Q: The target is an HPr family phosphocarrier protein from Bacillaceae.

Target sequence: MTIKEEQILCQKLTHEAIIKLVEKANEFDSNVLVETHHKRLNAKSILSMAMFGGTNGNITIYASGKDSDDAVTALKTIFNNVNFSNVST

Starting minibinder: HPGLTKEERIKSARESLETAVTILELIELAPRRNDPPSPTVRRIIRNGFDSVVDLIEEAIDLLS

This is the structural model for those sequences.
Amino acid sequence: MTIKEEQILCQKLTHEAIIKLVEKANEFDSNVLVETHHKRLNAKSILSMAMFGGTNGNITIYASGKDSDDAVTALKTIFNNVNFSNVST
Amino acid sequence: HPGLTKEERIKSARESLETAVTILELIELAPRRNDPPSPTVRRIIRNGFDSVVDLIEEAIDLLS
Repeated sequence: MTIKEEQILCQKLTHEAIIKLVEKANEFDSNVLVETHHKRLNAKSILSMAMFGGTNGNITIYASGKDSDDAVTALKTIFNNVNFSNVST
Repeated sequence: HPGLTKEERIKSARESLETAVTILELIELAPRRNDPPSPTVRRIIRNGFDSVVDLIEEAIDLLS
């Protein structure tokens, strides 16, 4: 089991971003969690991620499984696009 | 829900219903982004509806 972790500064997520995260996380075999200082959320669960709105600050992406690197990279990309909504990269 | 006051039950029921509304809003967006939806997206939507039903039933029970 391979564990990959990355911390990201997160701005408030739109519903569009939330559903993107859920959809993307479900493409991977790895377990994927998003942790804030108050709760740990299953990124594949629409129920868990529906509670994510309003979160600002540092979050940590955890993935465990054989495709954990790809999973973290994919979620990081979505978070970065939200964080850089005013900047093309 | 033994051990909860009336005020705590009302607060919890409201939170459950707010979450249910959020899930419905998310489910509405998924088909627009995925036409036709993949099997994975269809499963996400189905699980979302199941969660909404569970949340509404929980709210009803809390308010009973």

All structures and effects on binding here are a prediction model's estimates, presumably sensible but not measured.

How does the mutant with T40V and S51D, both in the binder's second helix, compare with the starting design as reference?

A: Predicted affinity decreases. Binder Val40 rests against target Asn26 much as Thr40 does, while Asp51 presses on target Leu47, which Ser51 only grazes. Binder Ile23 also loses contact with target Ala50. A carboxylate beside a leucine may be costly to shield from water, though the two edits cannot be judged separately.

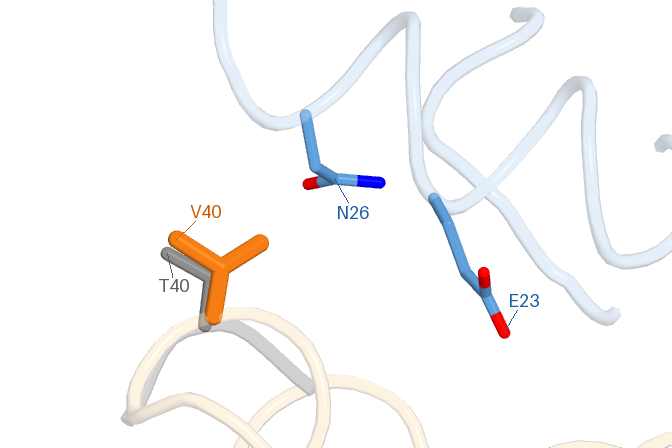
T40V near target Glu23 and Asn26, with the old side chain in gray, the new one in orange and target residues in blue. Only one of the repeated predictions is pictured each time, with dashes for its possible hydrogen bonds; some don't hold up in repeat predictions, and the text doesn't count them.

Q: What about I23Y in the first helix with R43Y in the second?

A: This pair is predicted to be strongly deleterious. In the reference, binder Ile23 nestles against target Ile46, Leu47 and Ala50, and binder Arg43 hydrogen-bonds to target Asn26. The mutant cannot be placed reliably, so its contacts are unknown. Tyrosine may be too bulky and polar for the hydrophobic patch that isoleucine fits.

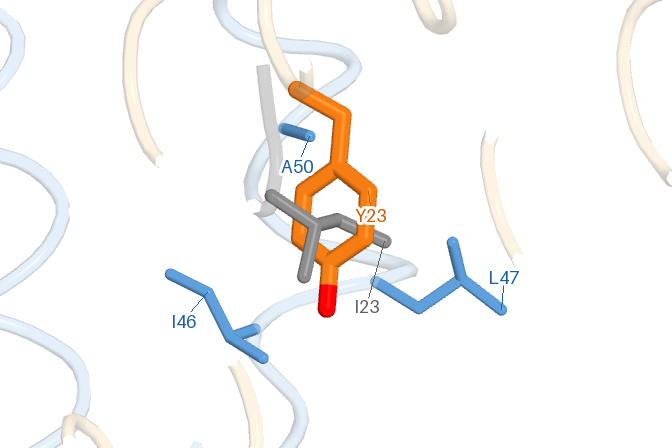
I23Y beside target Ile46, Leu47 and Ala50.

Q: How do L29E in the first helix, P36D in the loop and R43K fare together?

A: Predicted affinity falls sharply, and no dependable complex emerges. Binder Leu29 normally covers target His15 and Ile19, whereas Pro36 has no lasting contact. Putting a charge against that isoleucine is a plausible cost, but a looser loop or a disturbed hydrogen bond from binder position 43 could contribute.

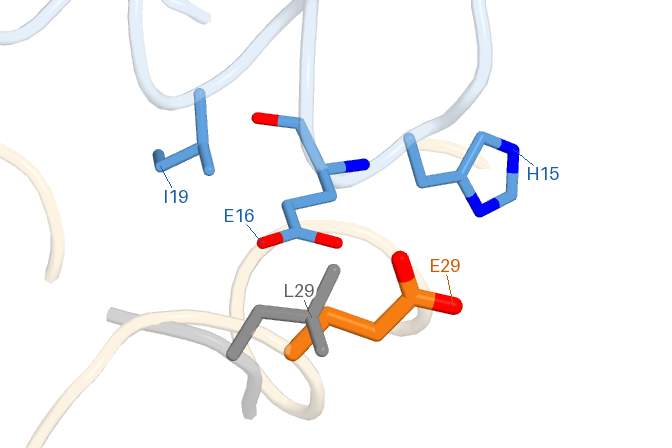
L29E with target His15, Glu16 and Ile19.

Q: And L29N with I44F in the second helix?

A: The predicted loss of affinity is large. Binder Ile44 sits among target Val22, Glu23, Asn26 and Ile46 in the reference, but the mutant's binding geometry is uncertain. Asparagine at binder position 29 offers less nonpolar surface than leucine, and a rigid phenyl ring may fit poorly where the branched isoleucine sits.

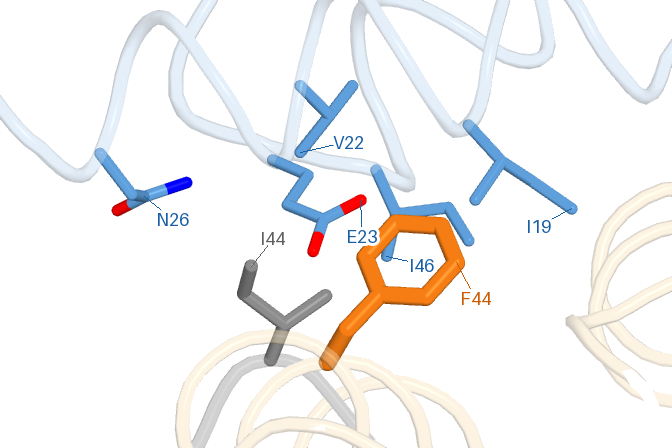
I44F among target Ile19, Val22, Glu23, Asn26 and Ile46.

Q: What happens with T19W and R33Q, both in the first helix?

A: Predicted affinity decreases greatly. Binder Trp19 keeps the threonine's contact with target Met51, reaches target Leu47 and hydrogen-bonds to its backbone. Binder Ser51 also gains contact with that leucine, while binder Ile23 loses target Ile46. Binder Arg33 forms salt bridges with target Glu16 and Glu23, but Gln33 merely leans on Glu16. The lost charge pairing probably outweighs anything the tryptophan adds.

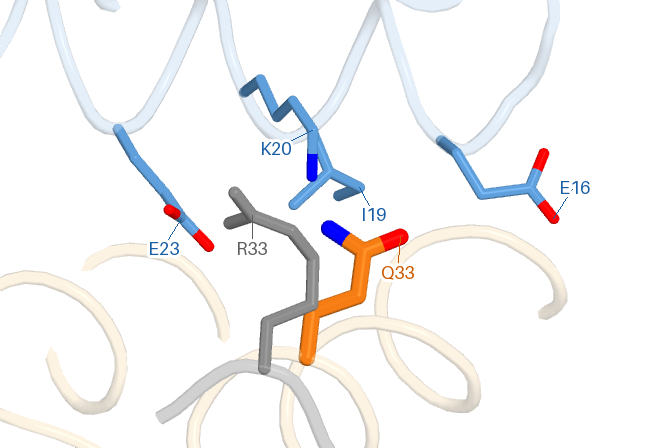
R33Q facing target Glu16, Ile19, Lys20 and Glu23.

Q: Suppose the edits are L29Y and I44W?

A: That mutant is predicted to be deleterious. Binder Tyr29 retains target His15 and Ile19 and adds a hydrogen bond to Glu16. Binder Trp44 keeps target Val22 and Ile46 but trades Glu23 and Asn26 for Lys44 and Ser45.

Elsewhere, binder Thr19 gains target Ala50, and binder Arg33 gains target Ile19 while easing away from the positive charge of Lys20. However, binder Ile23 loses target Ile46, and binder Leu26 loses target Ala50. The larger rings seem to shift the binder at the expense of its central packing.

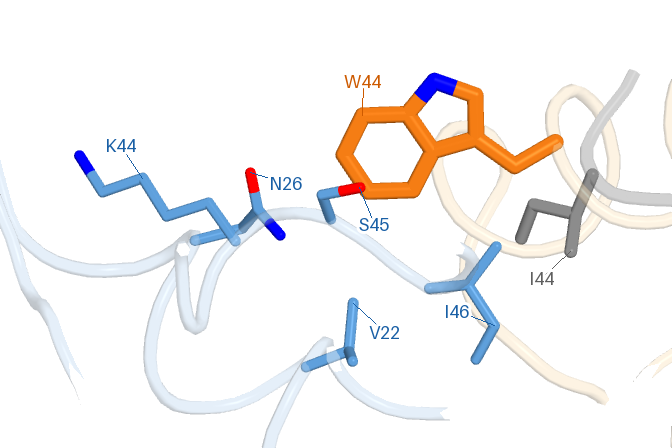
I44W with target Val22, Asn26, Lys44, Ser45 and Ile46, the old binder laid onto the new pose.

Q: What do S51I and L55M do in the second helix?

A: They lower predicted affinity substantially. Binder Ile51 makes fuller contact with target Leu47 than serine does, and Met55 touches that leucine as Leu55 does. Binder Ile23 again loses target Ala50. Since both the aspartate and isoleucine mutants show this loss, size at binder position 51 may matter more than charge, although the methionine could also be responsible here.

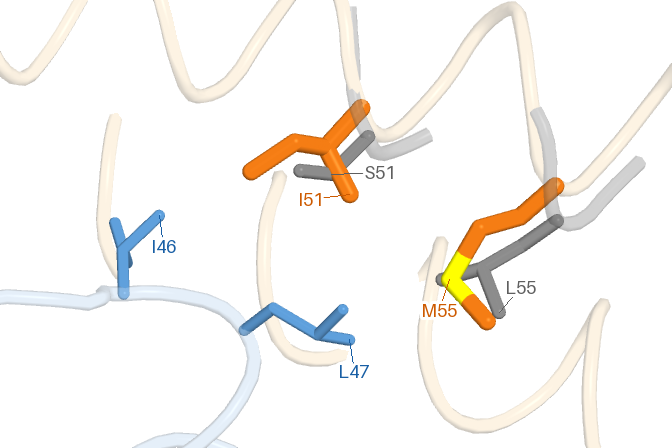
S51I and L55M next to target Ile46 and Leu47.

Q: How about R33S, V41G and I44H?

A: The combination is predicted to be highly deleterious, with no trustworthy arrangement on the target. Serine cannot reproduce the salt bridges of binder Arg33, and histidine is more polar than binder Ile44. Binder Val41 only brushes target Glu23 in the reference, but glycine there may destabilize the second helix.

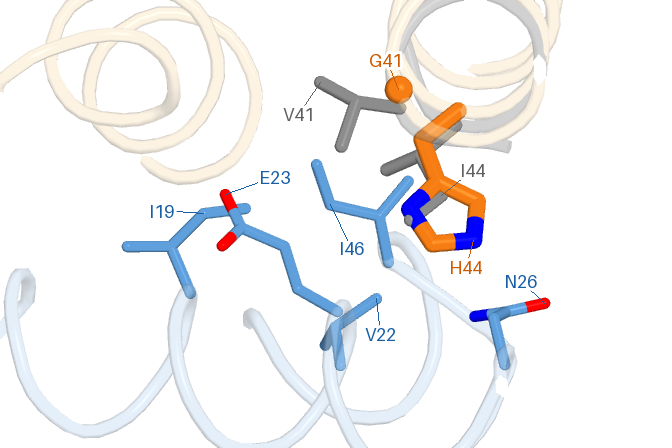
I44H and V41G near target Ile19, Val22, Glu23, Asn26 and Ile46, the mutant laid onto the reference pose.

Q: What is the prediction for L29R with S51Y?

A: Affinity is expected to drop steeply, and the new contacts cannot be assigned. Arginine brings a charge where binder Leu29 meets target His15 and Ile19. Tyrosine needs far more room than binder Ser51 beside target Leu47, so crowding is another possible cause.

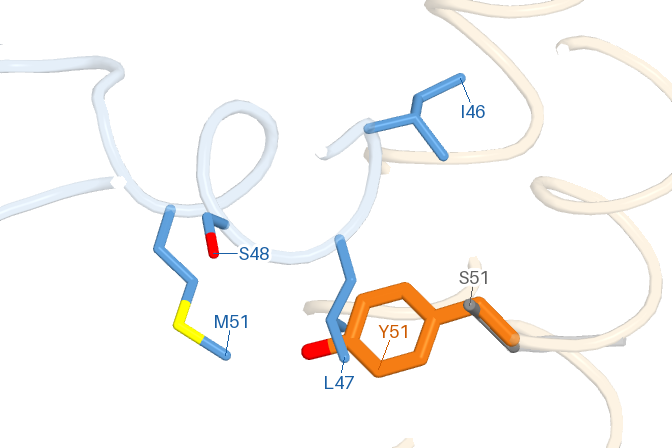
S51Y by target Ile46, Leu47, Ser48 and Met51, the mutant overlaid on the reference pose.

Q: And L29P with G48I, one in each helix?

A: Predicted affinity is much lower, and the model settles on no convincing complex. Proline lacks the backbone hydrogen that a helix uses, so it may distort the segment facing target His15 and Ile19. Binder Gly48 lies just within reach of target Ile46, where an added branched side chain might push the partners apart.

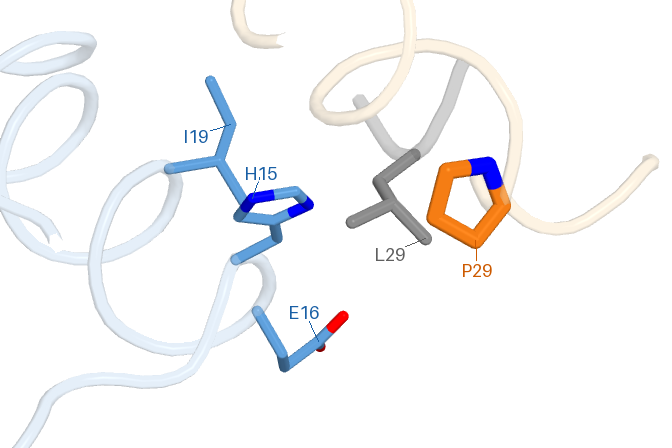
L29P near target His15, Glu16 and Ile19, the mutant placed on the reference pose.

Q: What comes of L29I with S38G in the loop?

A: Predicted affinity increases, and this mutant becomes the reference, carrying both edits forward. Binder Ile29 covers target His15 and Ile19 just as leucine does, and neither serine nor glycine at binder position 38 has a persistent target contact. The contacts therefore do not explain the gain. A subtly better hydrophobic fit or a more relaxed loop is possible.

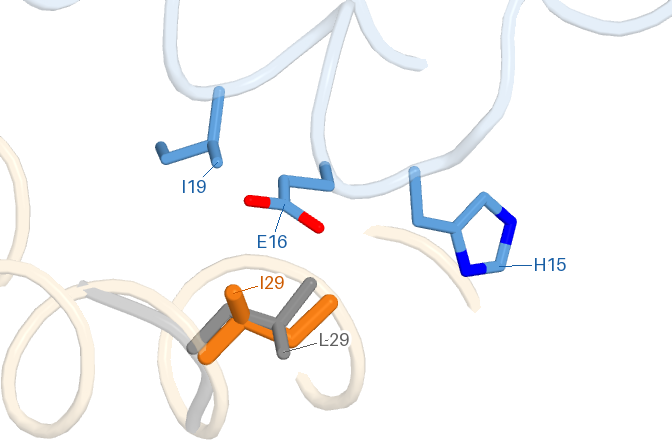
L29I against target His15, Glu16 and Ile19.

Q: On that reference, what do T19W, T40Y and R43S give?

A: They give a large decrease in predicted affinity, with the binder's placement unresolved. In the reference, binder Thr19 meets target Met51, and binder Thr40 meets target Asn26, which binder Arg43 now only skims. Replacing both small threonines with aromatic residues may overcrowd these sites, though no single edit can be blamed.

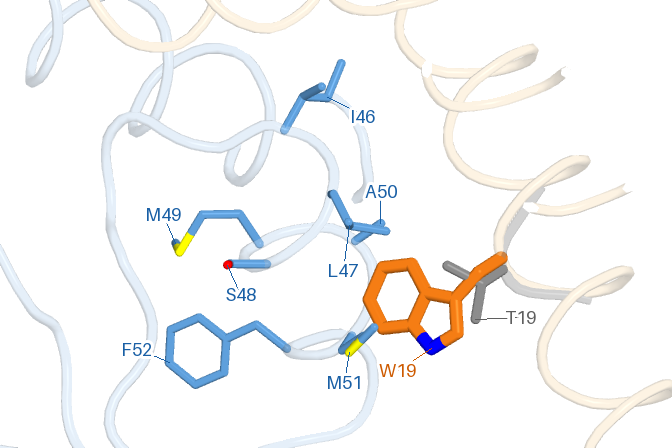
T19W beside target residues Ile46 through Phe52, the mutant superimposed on the reference pose.

Q: How does the binder respond to R33K and R43Q?

A: Its predicted affinity decreases markedly, and no reliable bound structure results. Lysine keeps the charge of binder Arg33 but lacks the broad guanidinium group that bridges target Glu16 and Glu23. Charge alone may thus be insufficient, although the edit at binder position 43, close to target Asn26, could contribute.

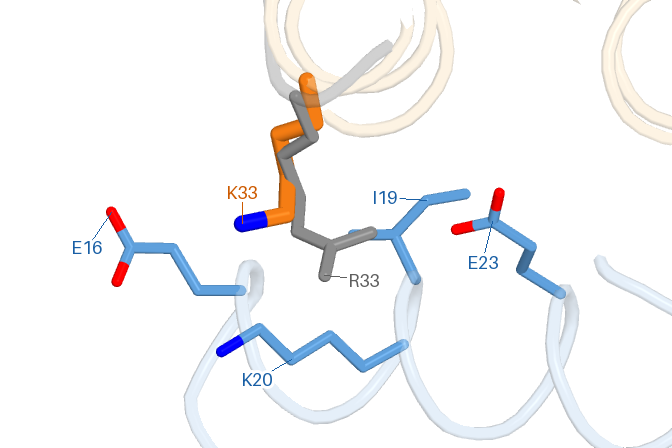
R33K with target Glu16, Ile19, Lys20 and Glu23.

Q: What about T19V and I23E, with N47L in the second helix?

A: These are predicted to be very deleterious together, leaving the mutant's contacts undetermined. Binder Glu23 is the likeliest cause, since it puts a charge where isoleucine meets target Ile46, Leu47 and Ala50. The other edits remove polar groups from binder Thr19, against target Met51, and binder Asn47, at the fringe of target Ile46.

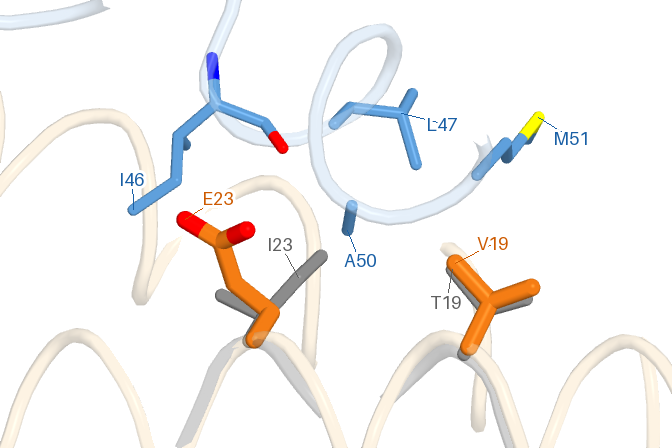
I23E and T19V with target Ile46, Leu47, Ala50 and Met51, the mutant laid onto the reference pose.

Q: And A30L in the first helix with I44G?

A: Predicted affinity drops a long way, and the complex is poorly defined. Binder Ala30 already touches target Ile19, so leucine may not have room. Glycine removes the whole side chain that binder Ile44 sets against target Val22, Glu23, Asn26 and Ile46, probably leaving a gap.

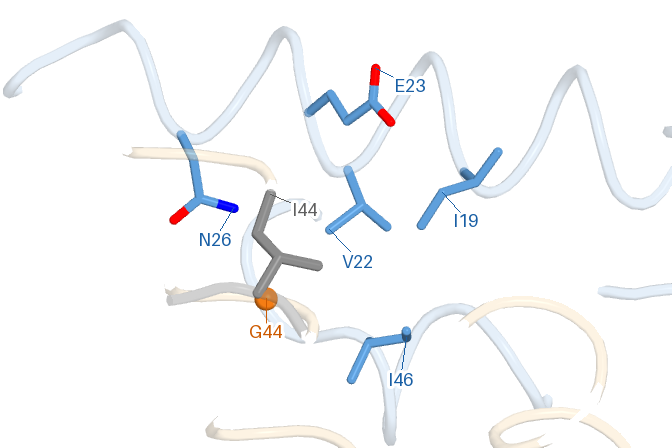
I44G amid target Ile19, Val22, Glu23, Asn26 and Ile46, the mutant overlaid on the reference pose.

Q: Where does L26S in the first helix, paired with I44H, leave the design?

A: Far below the reference in predicted affinity, and without a credible binding mode. Binder Leu26 lies at the heart of the interface, touching target His15, Ile18, Ile19, Ile46 and Ala50. A small polar serine there, with histidine replacing binder Ile44, probably strips away much of the hydrophobic contact.

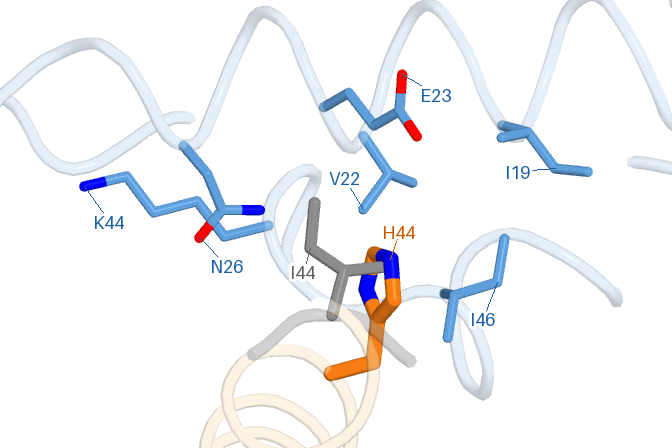
I44H near target Ile19, Val22, Glu23, Asn26, Lys44 and Ile46.

Q: What of E7A and E25K in the first helix, together with N47S?

A: This mutant is predicted to be beneficial, and it becomes the reference with all three edits. Binder Lys25 stays against target His15 but lacks the hydrogen bond that Glu25 makes to it. Binder Ser47, like the asparagine, only grazes target Ile46, and binder position 7 has no stable contact before or after.

No new contact accounts for the gain. The binder's net charge becomes more positive, which might suit target Glu16 and Glu23, but that is an inference.

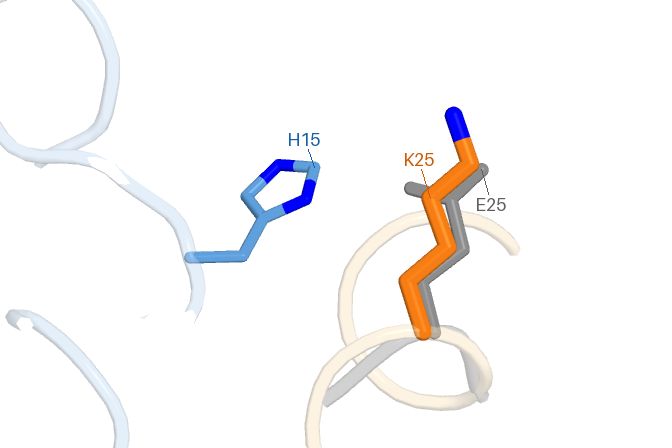
E25K beside target His15.

Q: How do R32E in the first helix and S51D compare with this reference?

A: Predicted affinity decreases, so neither edit is kept. Binder position 32 makes no sustained target contact with either side chain, while binder Asp51 again lies closer against target Leu47 than serine does. An acid beside that leucine, or the more negative net charge, could explain the loss.

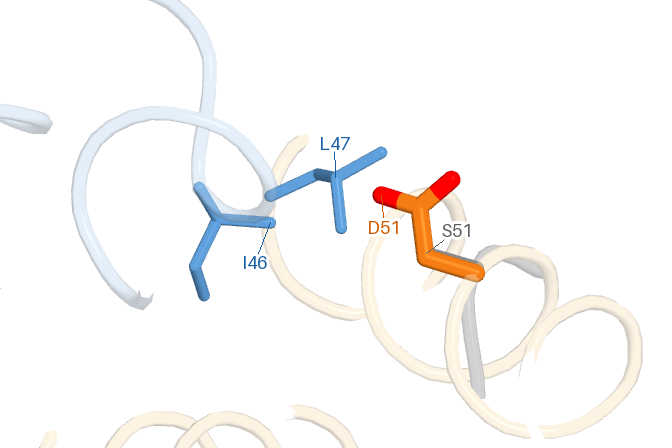
S51D next to target Ile46 and Leu47.

Q: Which design comes out best overall?

A: The one carrying E7A, E25K, L29I, S38G and N47S. Its predicted affinity exceeds that of the starting design, and its interface is modelled with confidence.

Final sequence: HPGLTKAERIKSARESLETAVTILKLIEIAPRRNDPPGPTVRRIIRSGFDSVVDLIEEAIDLLS

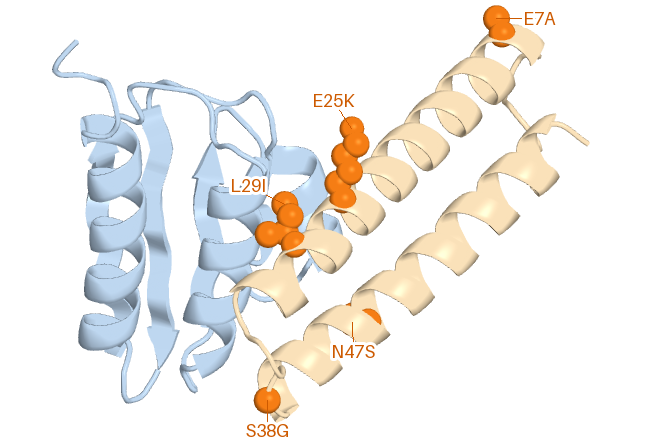
The whole final complex, with the target in pale blue, the binder in pale orange and side chains that differ from the start as orange spheres.

Q: What does this target want from a binder?

A: The predictions favor an aliphatic center, with binder Ile23, Leu26, Ile29 and Ile44 covering the target's helical surface around Ile19, Val22, Ile46, Leu47 and Ala50, and binder Leu55 alongside. At the polar edge, they favor binder Arg33 pairing with target Glu16 and Glu23, while binder Asn34 hydrogen-bonds to the latter. Binder position 25 can be lysine and need not hydrogen-bond to target His15.

Around that center, the favored binder residues are small: Thr19, Ala30, Thr40, Gly48 and Ser51. Because every mutant combines edits, these preferences for individual positions remain inferences. Taken together, the predictions argue against charged, polar or aromatic replacements in the aliphatic center, added bulk at position 51, new prolines or glycines within the helices, and giving up Arg33.